Nanobody design against DNA gyrase subunit A from Micrococcaceae

Target sequence: MHESELQTKQEMMILEALVQAIDRREEVFDAIGSSENLDEANLRVSQLLGVGENCGRAVLDMQARRFTRDQRQILALHLEELRSKLSRAQ

Starting nanobody, numbered sequentially like the target: QVQLQESGGGLVQAGGSLRLSCTYSGQIFDDFALGWFRQAPGKERETVATILVFSSITQYADAVKGRFTISRDNAKDTVYLEMNSLKPEDTAVYYCASRDIGGGPDYYDNWGQGTQVTVSS

Predicted structure:
Amino acid sequence: MHESELQTKQEMMILEALVQAIDRREEVFDAIGSSENLDEANLRVSQLLGVGENCGRAVLDMQARRFTRDQRQILALHLEELRSKLSRAQ
Amino acid sequence: QVQLQESGGGLVQAGGSLRLSCTYSGQIFDDFALGWFRQAPGKERETVATILVFSSITQYADAVKGRFTISRDNAKDTVYLEMNSLKPEDTAVYYCASRDIGGGPDYYDNWGQGTQVTVSS
């Protein structure tokens, strides 16, 4: 797998996790609020969303302003663009 | 708003080494990728190396593979470009740039001012 395809796949996985986190924001913030530290929060969020630790960290670092409906749509559109890009490379 | 500042450029002999630094200030929470780019006089700006923020996966231009290394030090809010075995064709202004999750893929929307690297034969 070429380096560019690997980066694209990782970006897709992260965007998928971010969109899921926005959609499940109450569960996500409950998990964060129940955690003693960032390592525990990452584990709980990652398990909740069924994603890897890199994705969980991306959720924790996401700015609150990204939870508006228009910001979610922007992330979703970029996710679809990456899916199309990867499909053409295969 | 993230501000990027490059440093470490200069004049170096062919075969030499140089380390560029890019310090970023402000909020970087939503950054997806950081990168080094270069532009020689009369040429288009080109990608040199990129690194994903959350996975540290790197990508290099073919012309620099094996000679240049991008790395990141989160504690210092700094991204580095280690340049070894420098050649005259590496002469350019080098720019640091970032791309956040709000921008589309391949769109770096935040750029530093650049630092000159000159490699003499």

All structures here are models, and every statement about binding comes from computation, not measurement.

Step 1. Phe54Tyr improved predicted binding. The CDR2 phenylalanine had rested against the target's Arg57, Ala58 and Asp61. Tyrosine kept that packing and added hydrogen bonds to Asp61 and, through the backbone, to Arg57. An aromatic ring with a polar tip probably suited this partly charged patch. The change was kept.

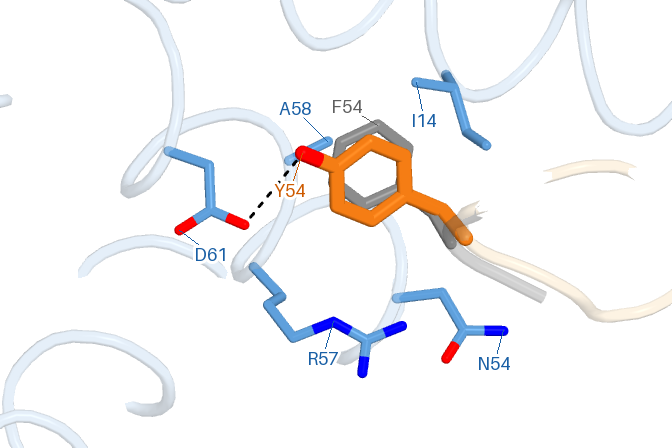
Phe54Tyr beside target Arg57, Ala58 and Asp61, with the old side chain gray, the new one orange and target residues blue. Throughout, dashed lines are the polar contacts of just the one model drawn; the text goes by what most predictions agree on, which may be fewer bonds.

Step 2. Leu52Trp + Ser55Val + Pro105Glu scored far below the best design so far. In CDR2, Leu52 had touched the target's Gln7 and Gln10, and Ser55 its Gln10, while Pro105 in CDR3 lay against target His78, Glu81 and Leu82. The variant could not be placed reliably. Crowding in CDR2 or repulsion from Glu81 were possible causes.

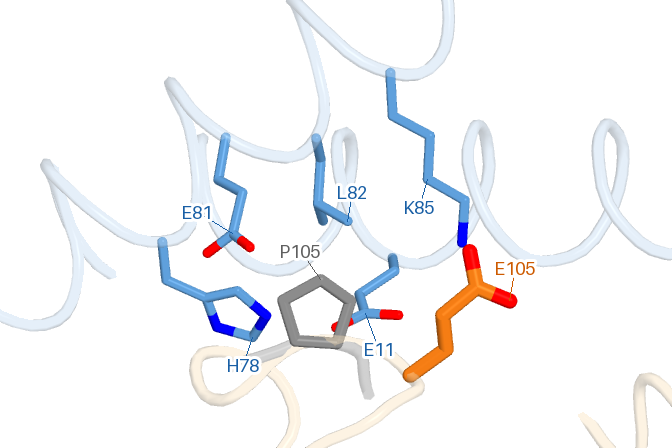
Pro105Glu near target His78, Glu81 and Leu82, with the variant laid onto the earlier pose.

Step 3. Tyr54Glu + Gly103Ala was expected to be a much weaker binder. No dependable complex emerged. Gly103 in CDR3 had made no lasting contact, whereas Tyr54 had both packed against and hydrogen-bonded to the target's Asp61. Trading that ring for a negative charge beside an aspartate was the likelier cause, though it was not tested alone.

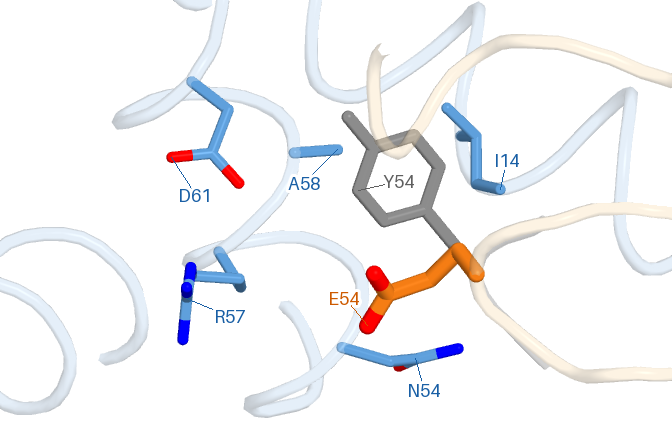
Tyr54Glu with target Arg57, Ala58 and Asp61.

Step 4. Gly104Ser + Pro105Leu + Asp106Ile reduced predicted binding and left the pose uncertain. In this CDR3 stretch, Gly104 had grazed the target, Pro105 had packed on its His78, Glu81 and Leu82, and Asp106 had formed a salt bridge with its Lys85. Isoleucine cannot pair with a charge, and losing proline may have loosened the loop.

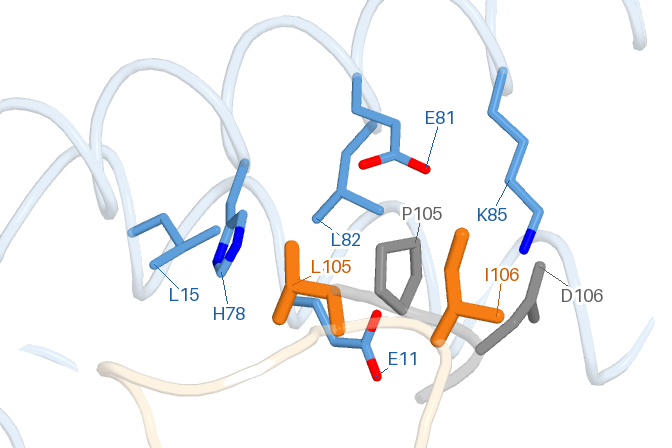
Pro105Leu and Asp106Ile near target His78, Glu81, Leu82 and Lys85.

Step 5. Ser55Gly + Ser56Gly scored above the best design so far and was carried forward. Ser55 had leaned on the target's Gln10, but Gly55 only brushed its Asn54, and position 56 had no stable contact either way. A backbone hydrogen bond to target His78 moved from binder Ile101 to Gly102. These contacts did not explain the gain, though glycines may have let CDR2 turn more easily.

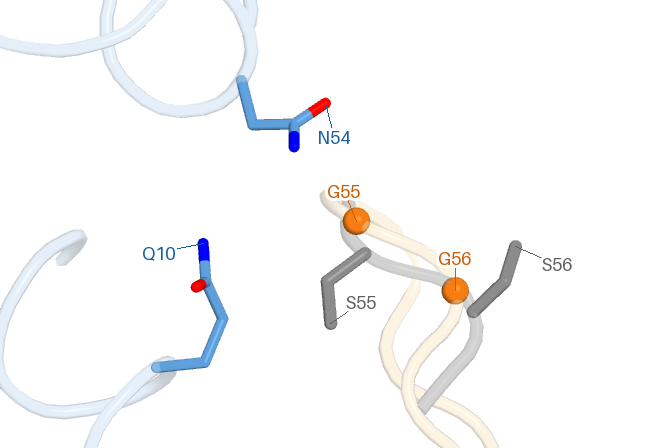
Ser55Gly and Ser56Gly with target Gln10 and Asn54.

Step 6. Phe29Lys + Leu52Tyr + Ile57Phe was expected to enhance affinity. The pose shifted. In CDR1, where Phe29 had scarcely reached the target's Gln63, Lys29 made backbone hydrogen bonds to Gln63 and Arg66. Tyr52 added hydrogen bonds to target Gln7 and Glu11, which leucine's side chain could not offer, and packed on Ile14. Ile57 had sat by target Leu6, Gln7 and Gln10, while Phe57 covered Gln10, Met13, Ile14, Asn54 and Cys55. Binder Tyr54 lost its hydrogen bond to target Asp61 but reached Leu18 and Met62. Better coverage of nonpolar surface plausibly helped, although no single change could be credited. All three were kept.

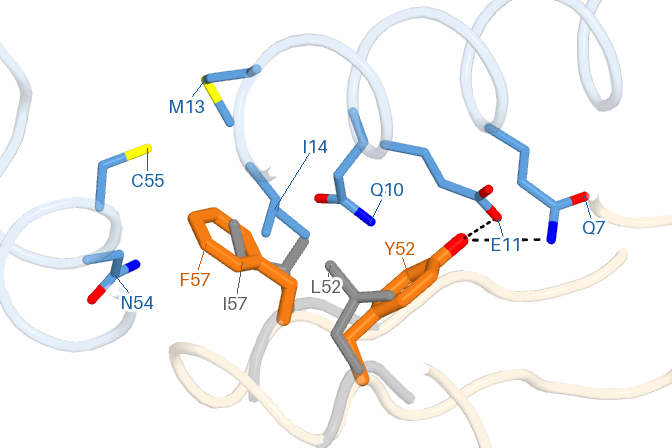
Ile57Phe and Leu52Tyr near target Gln7, Glu11, Met13 and Ile14, with the old binder laid onto the new pose.

Step 7. Tyr52Glu was predicted to be very harmful. The model no longer settled on a binding position. Tyrosine had hydrogen-bonded to the target's Gln7 and Glu11 and covered its Ile14. Glutamate probably both gave up that packing and brought a like charge toward Glu11.

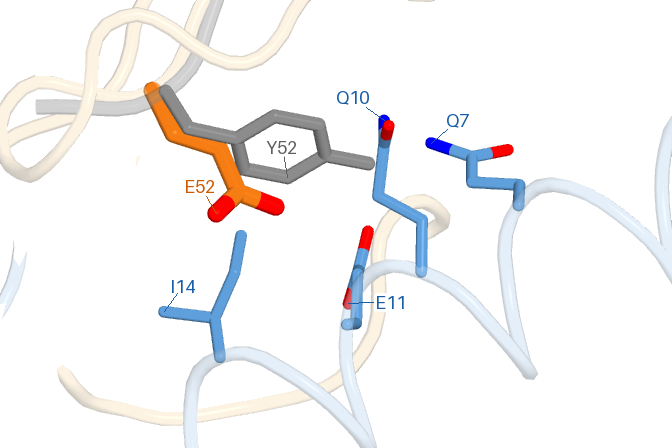
Tyr52Glu near target Gln7, Glu11 and Ile14, with the variant laid onto the earlier pose.

Step 8. With Gly55Arg + Phe57Trp, predicted binding fell sharply and no trustworthy pose remained. The backbone of Gly55 had by then been hydrogen-bonded to the target's Asp61, and Phe57 had fitted against its Met13, Ile14 and Cys55. Both replacements were bulkier, and either might have overfilled the space.

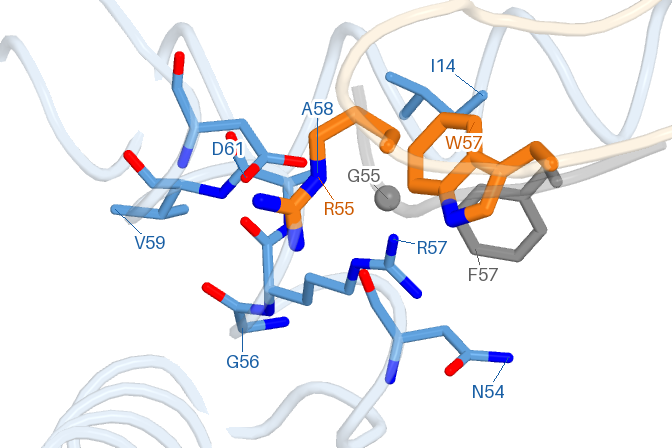
Phe57Trp and Gly55Arg near target Ile14, Asn54 and Asp61, with the variant laid onto the earlier pose.

Step 9. Phe57Thr + Gln59Met + Gly102Leu scored below the best design so far. Of the ring's broad footprint on the target, Thr57 retained only Gln10. Met59 kept glutamine's contacts with target Gln7 and Gln10 and added Leu6, while Leu102, like the glycine, only skimmed Ile74 and His78. The lost packing at position 57 seemed to outweigh the additions.

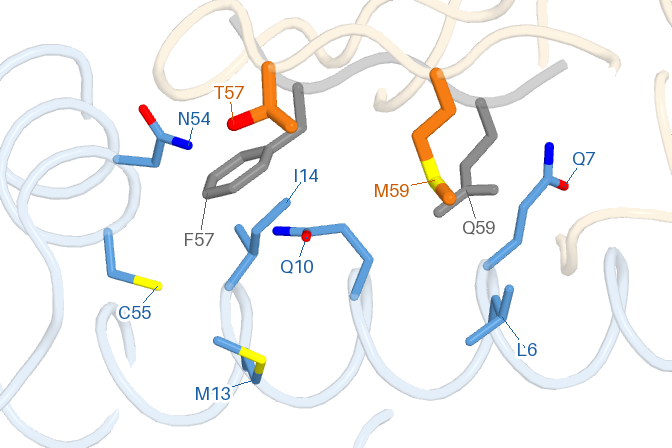
Phe57Thr and Gln59Met with target Leu6, Gln10, Met13 and Ile14.

Step 10. Asp31Ile + Gly104Ser was predicted to be helpful, and both changes were retained. Position 31 in CDR1 had no persistent target contact before or after, and Ser104 lost glycine's faint touch on target His78. Some polar contacts elsewhere also disappeared, including the salt bridge from binder Asp30 to target Arg65. The contacts offered no explanation for the improvement.

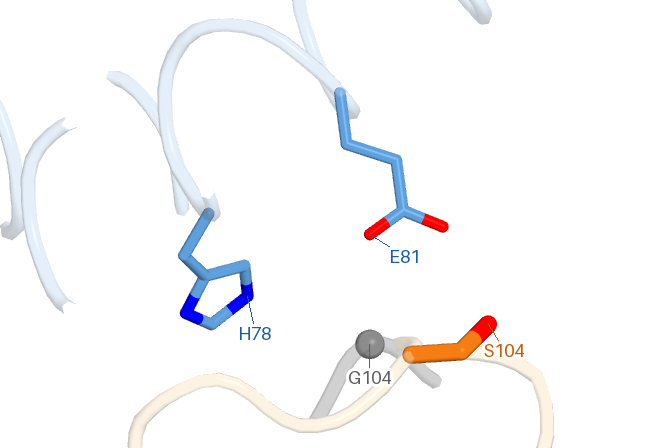
Gly104Ser near target His78 and Glu81.

Step 11. Phe32Tyr + Tyr52Asp was expected to be a weaker binder. The pose moved. Phe32 in CDR1 had packed on the target's Glu11, Ile14, Leu15 and His78, but Tyr32 held only Glu11 and Ile14. Asp52 merely grazed target Gln7, losing tyrosine's hydrogen bonds and packing. This echoed step 7 and suggested that an acid suited position 52 poorly, leaving the effect of Tyr32 unresolved.

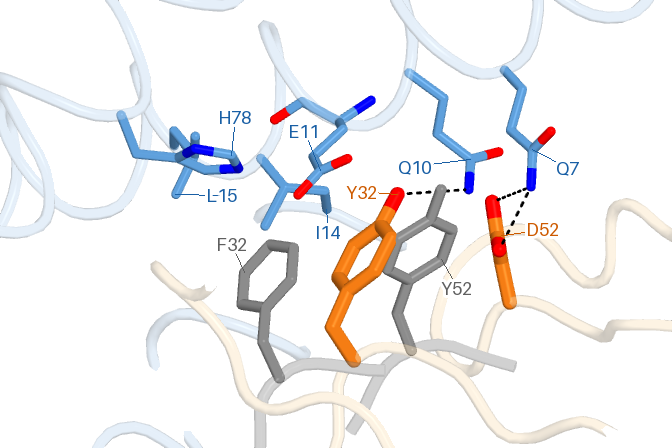
Phe32Tyr and Tyr52Asp with target Gln7, Glu11, Ile14 and Leu15.

Step 12. Gly103Ser left predicted binding essentially unchanged. Serine preserved the hydrogen bond that Gly103 had been making to the target's His78, presumably because that bond used the backbone and needed no particular side chain. The change was not adopted.

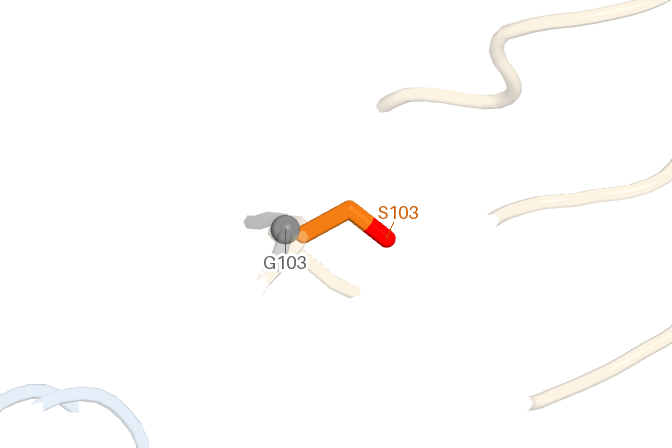
Gly103Ser, with no target residue close enough to be drawn.

Step 13. Tyr52His + Phe57Arg was expected to reduce affinity greatly. In a shifted pose, His52 still hydrogen-bonded to the target's Gln7 but lost the bond to Glu11 and the packing on Ile14. The binder's new Arg57 lay by target Leu6 and Gln7 and hydrogen-bonded to Gln10, away from Met13, Ile14 and Cys55. New polar contacts apparently could not replace the nonpolar packing.

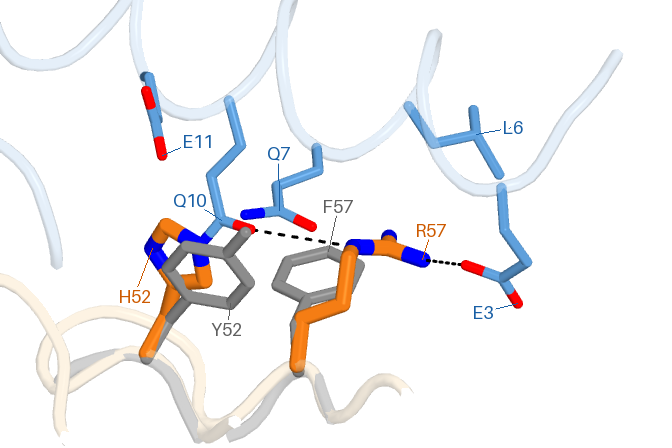
Phe57Arg and Tyr52His near target Leu6, Gln7, Gln10 and Glu11, with the old binder laid onto the new pose.

Step 14. Gly56Thr reduced predicted binding. Glycine had made only glancing contact with the target's Arg57 and Asp61, and threonine gained a hydrogen bond to its Asn54. However, binder Phe57 lost target Cys55, and binder Gln59 lost target Gln10. The branched side chain may have disturbed the loop enough to cost more than the bond was worth.

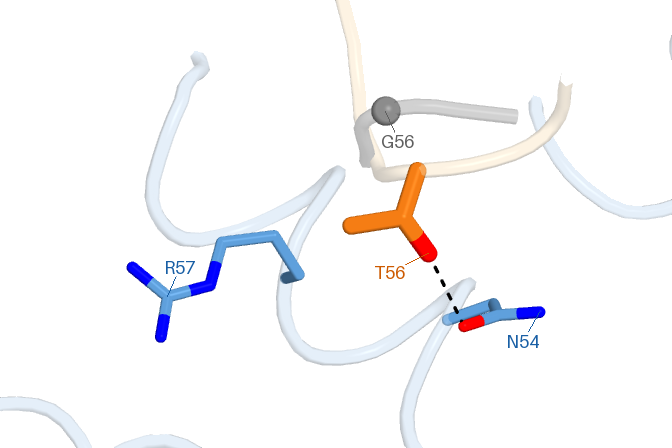
Gly56Thr beside target Asn54 and Arg57.

Step 15. Tyr54Asn scored far below the best design so far. Tyrosine had spanned the target's Leu18, Ala58, Asp61 and Met62, whereas asparagine reached only Ala58, packing on it and hydrogen-bonding to its backbone. As a lone change, this pointed to the ring's reach and nonpolar surface as what mattered here.

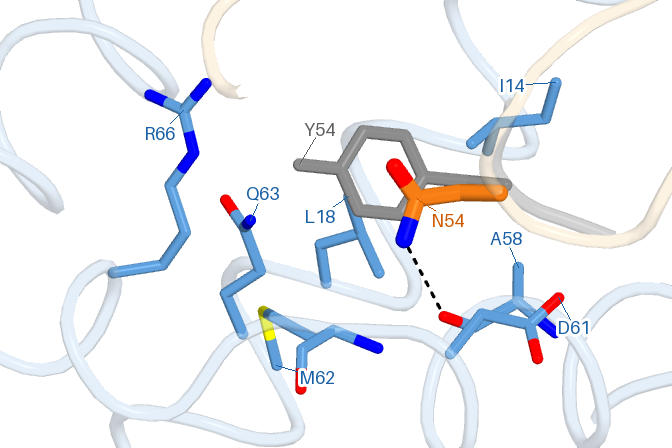
Tyr54Asn with target Leu18, Ala58, Asp61 and Met62.

Step 16. Asp30Phe + Tyr52Phe + Gly55Ala was predicted to be strongly harmful. No convincing pose was found. The changes removed the charge that paired Asp30 with the target's Arg66 and the hydroxyl Tyr52 offered to its Gln7 and Glu11, and added a methyl group where the Gly55 backbone met its Asp61. Their separate costs could not be told apart.

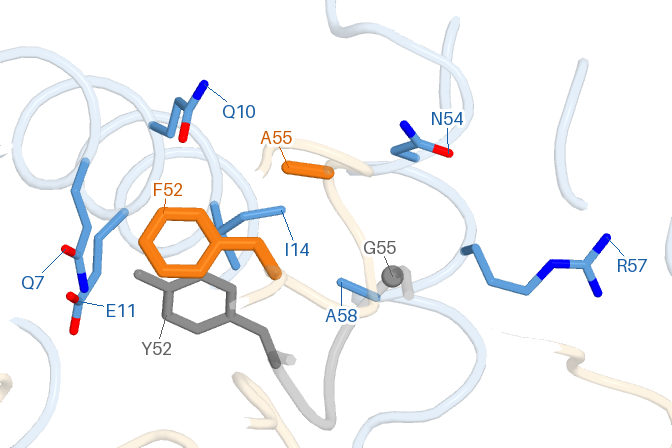
Tyr52Phe and Gly55Ala near target Gln7, Glu11, Ile14 and Asn54.

Step 17. Val53Ser improved predicted binding and was kept. Both side chains at this CDR2 position made only marginal contact with the target's Asp61. A small polar residue might sit more comfortably near that charge, but no new contact accounted for the gain.

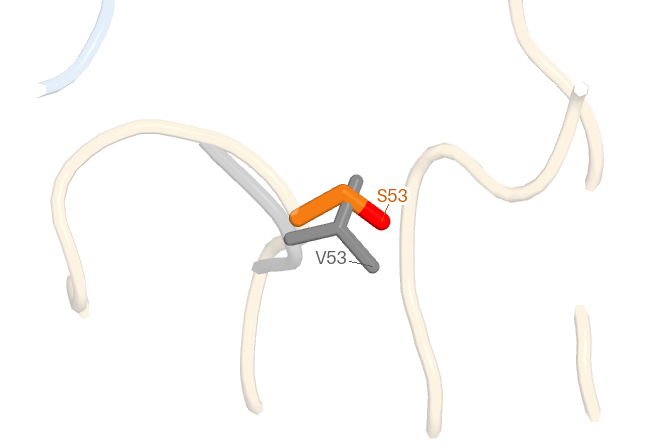
Val53Ser, with no target residue near enough to be drawn.

The design from step 17 was the best overall and scored far above the starting nanobody, with a confidently predicted interface. It carried Phe29Lys + Asp31Ile + Leu52Tyr + Val53Ser + Phe54Tyr + Ser55Gly + Ser56Gly + Ile57Phe + Gly104Ser.

Final sequence: QVQLQESGGGLVQAGGSLRLSCTYSGQIKDIFALGWFRQAPGKERETVATIYSYGGFTQYADAVKGRFTISRDNAKDTVYLEMNSLKPEDTAVYYCASRDIGGSPDYYDNWGQGTQVTVSS

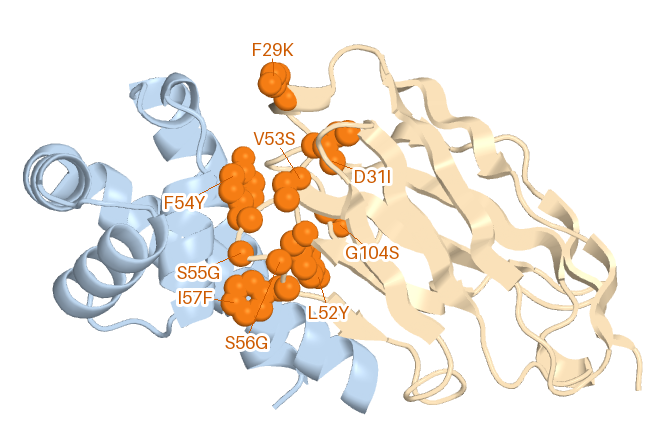
The whole final complex, with the target pale blue, the binder pale orange and side chains that differ from the start as orange spheres.

For this target, the predictions favored aromatic side chains laid across its helices. Binder Tyr52 covered target Ile14 and hydrogen-bonded to Glu11, and binder Tyr54 reached target Leu18, Ala58 and Met62. Single changes supported both. Binder Phe57, on target Met13, Ile14 and Cys55, and Phe32, on Ile14 and Leu15, completed this core but were only varied alongside other changes.

Around the core, the favored design paired binder Asp30, Arg99 and Asp106 with target Arg66, Glu11 and Lys85, respectively, and packed binder Ile101 and Pro105 on target Leu75 and Leu82. None of these was tested alone. Binder Lys29, Gly55 and Gly103 contributed backbone hydrogen bonds, and the predictions preferred small residues at 53, 55 and 56, with serine tolerated at 103.

The predictions argued against acids at binder positions 52 and 54, near target Glu11 and Asp61, against replacing the rings at 52, 54 and 57 with smaller or charged side chains, and against extra bulk in the glycine turn of CDR2. A new hydrogen bond did not improve predicted binding where it came at the expense of this packing.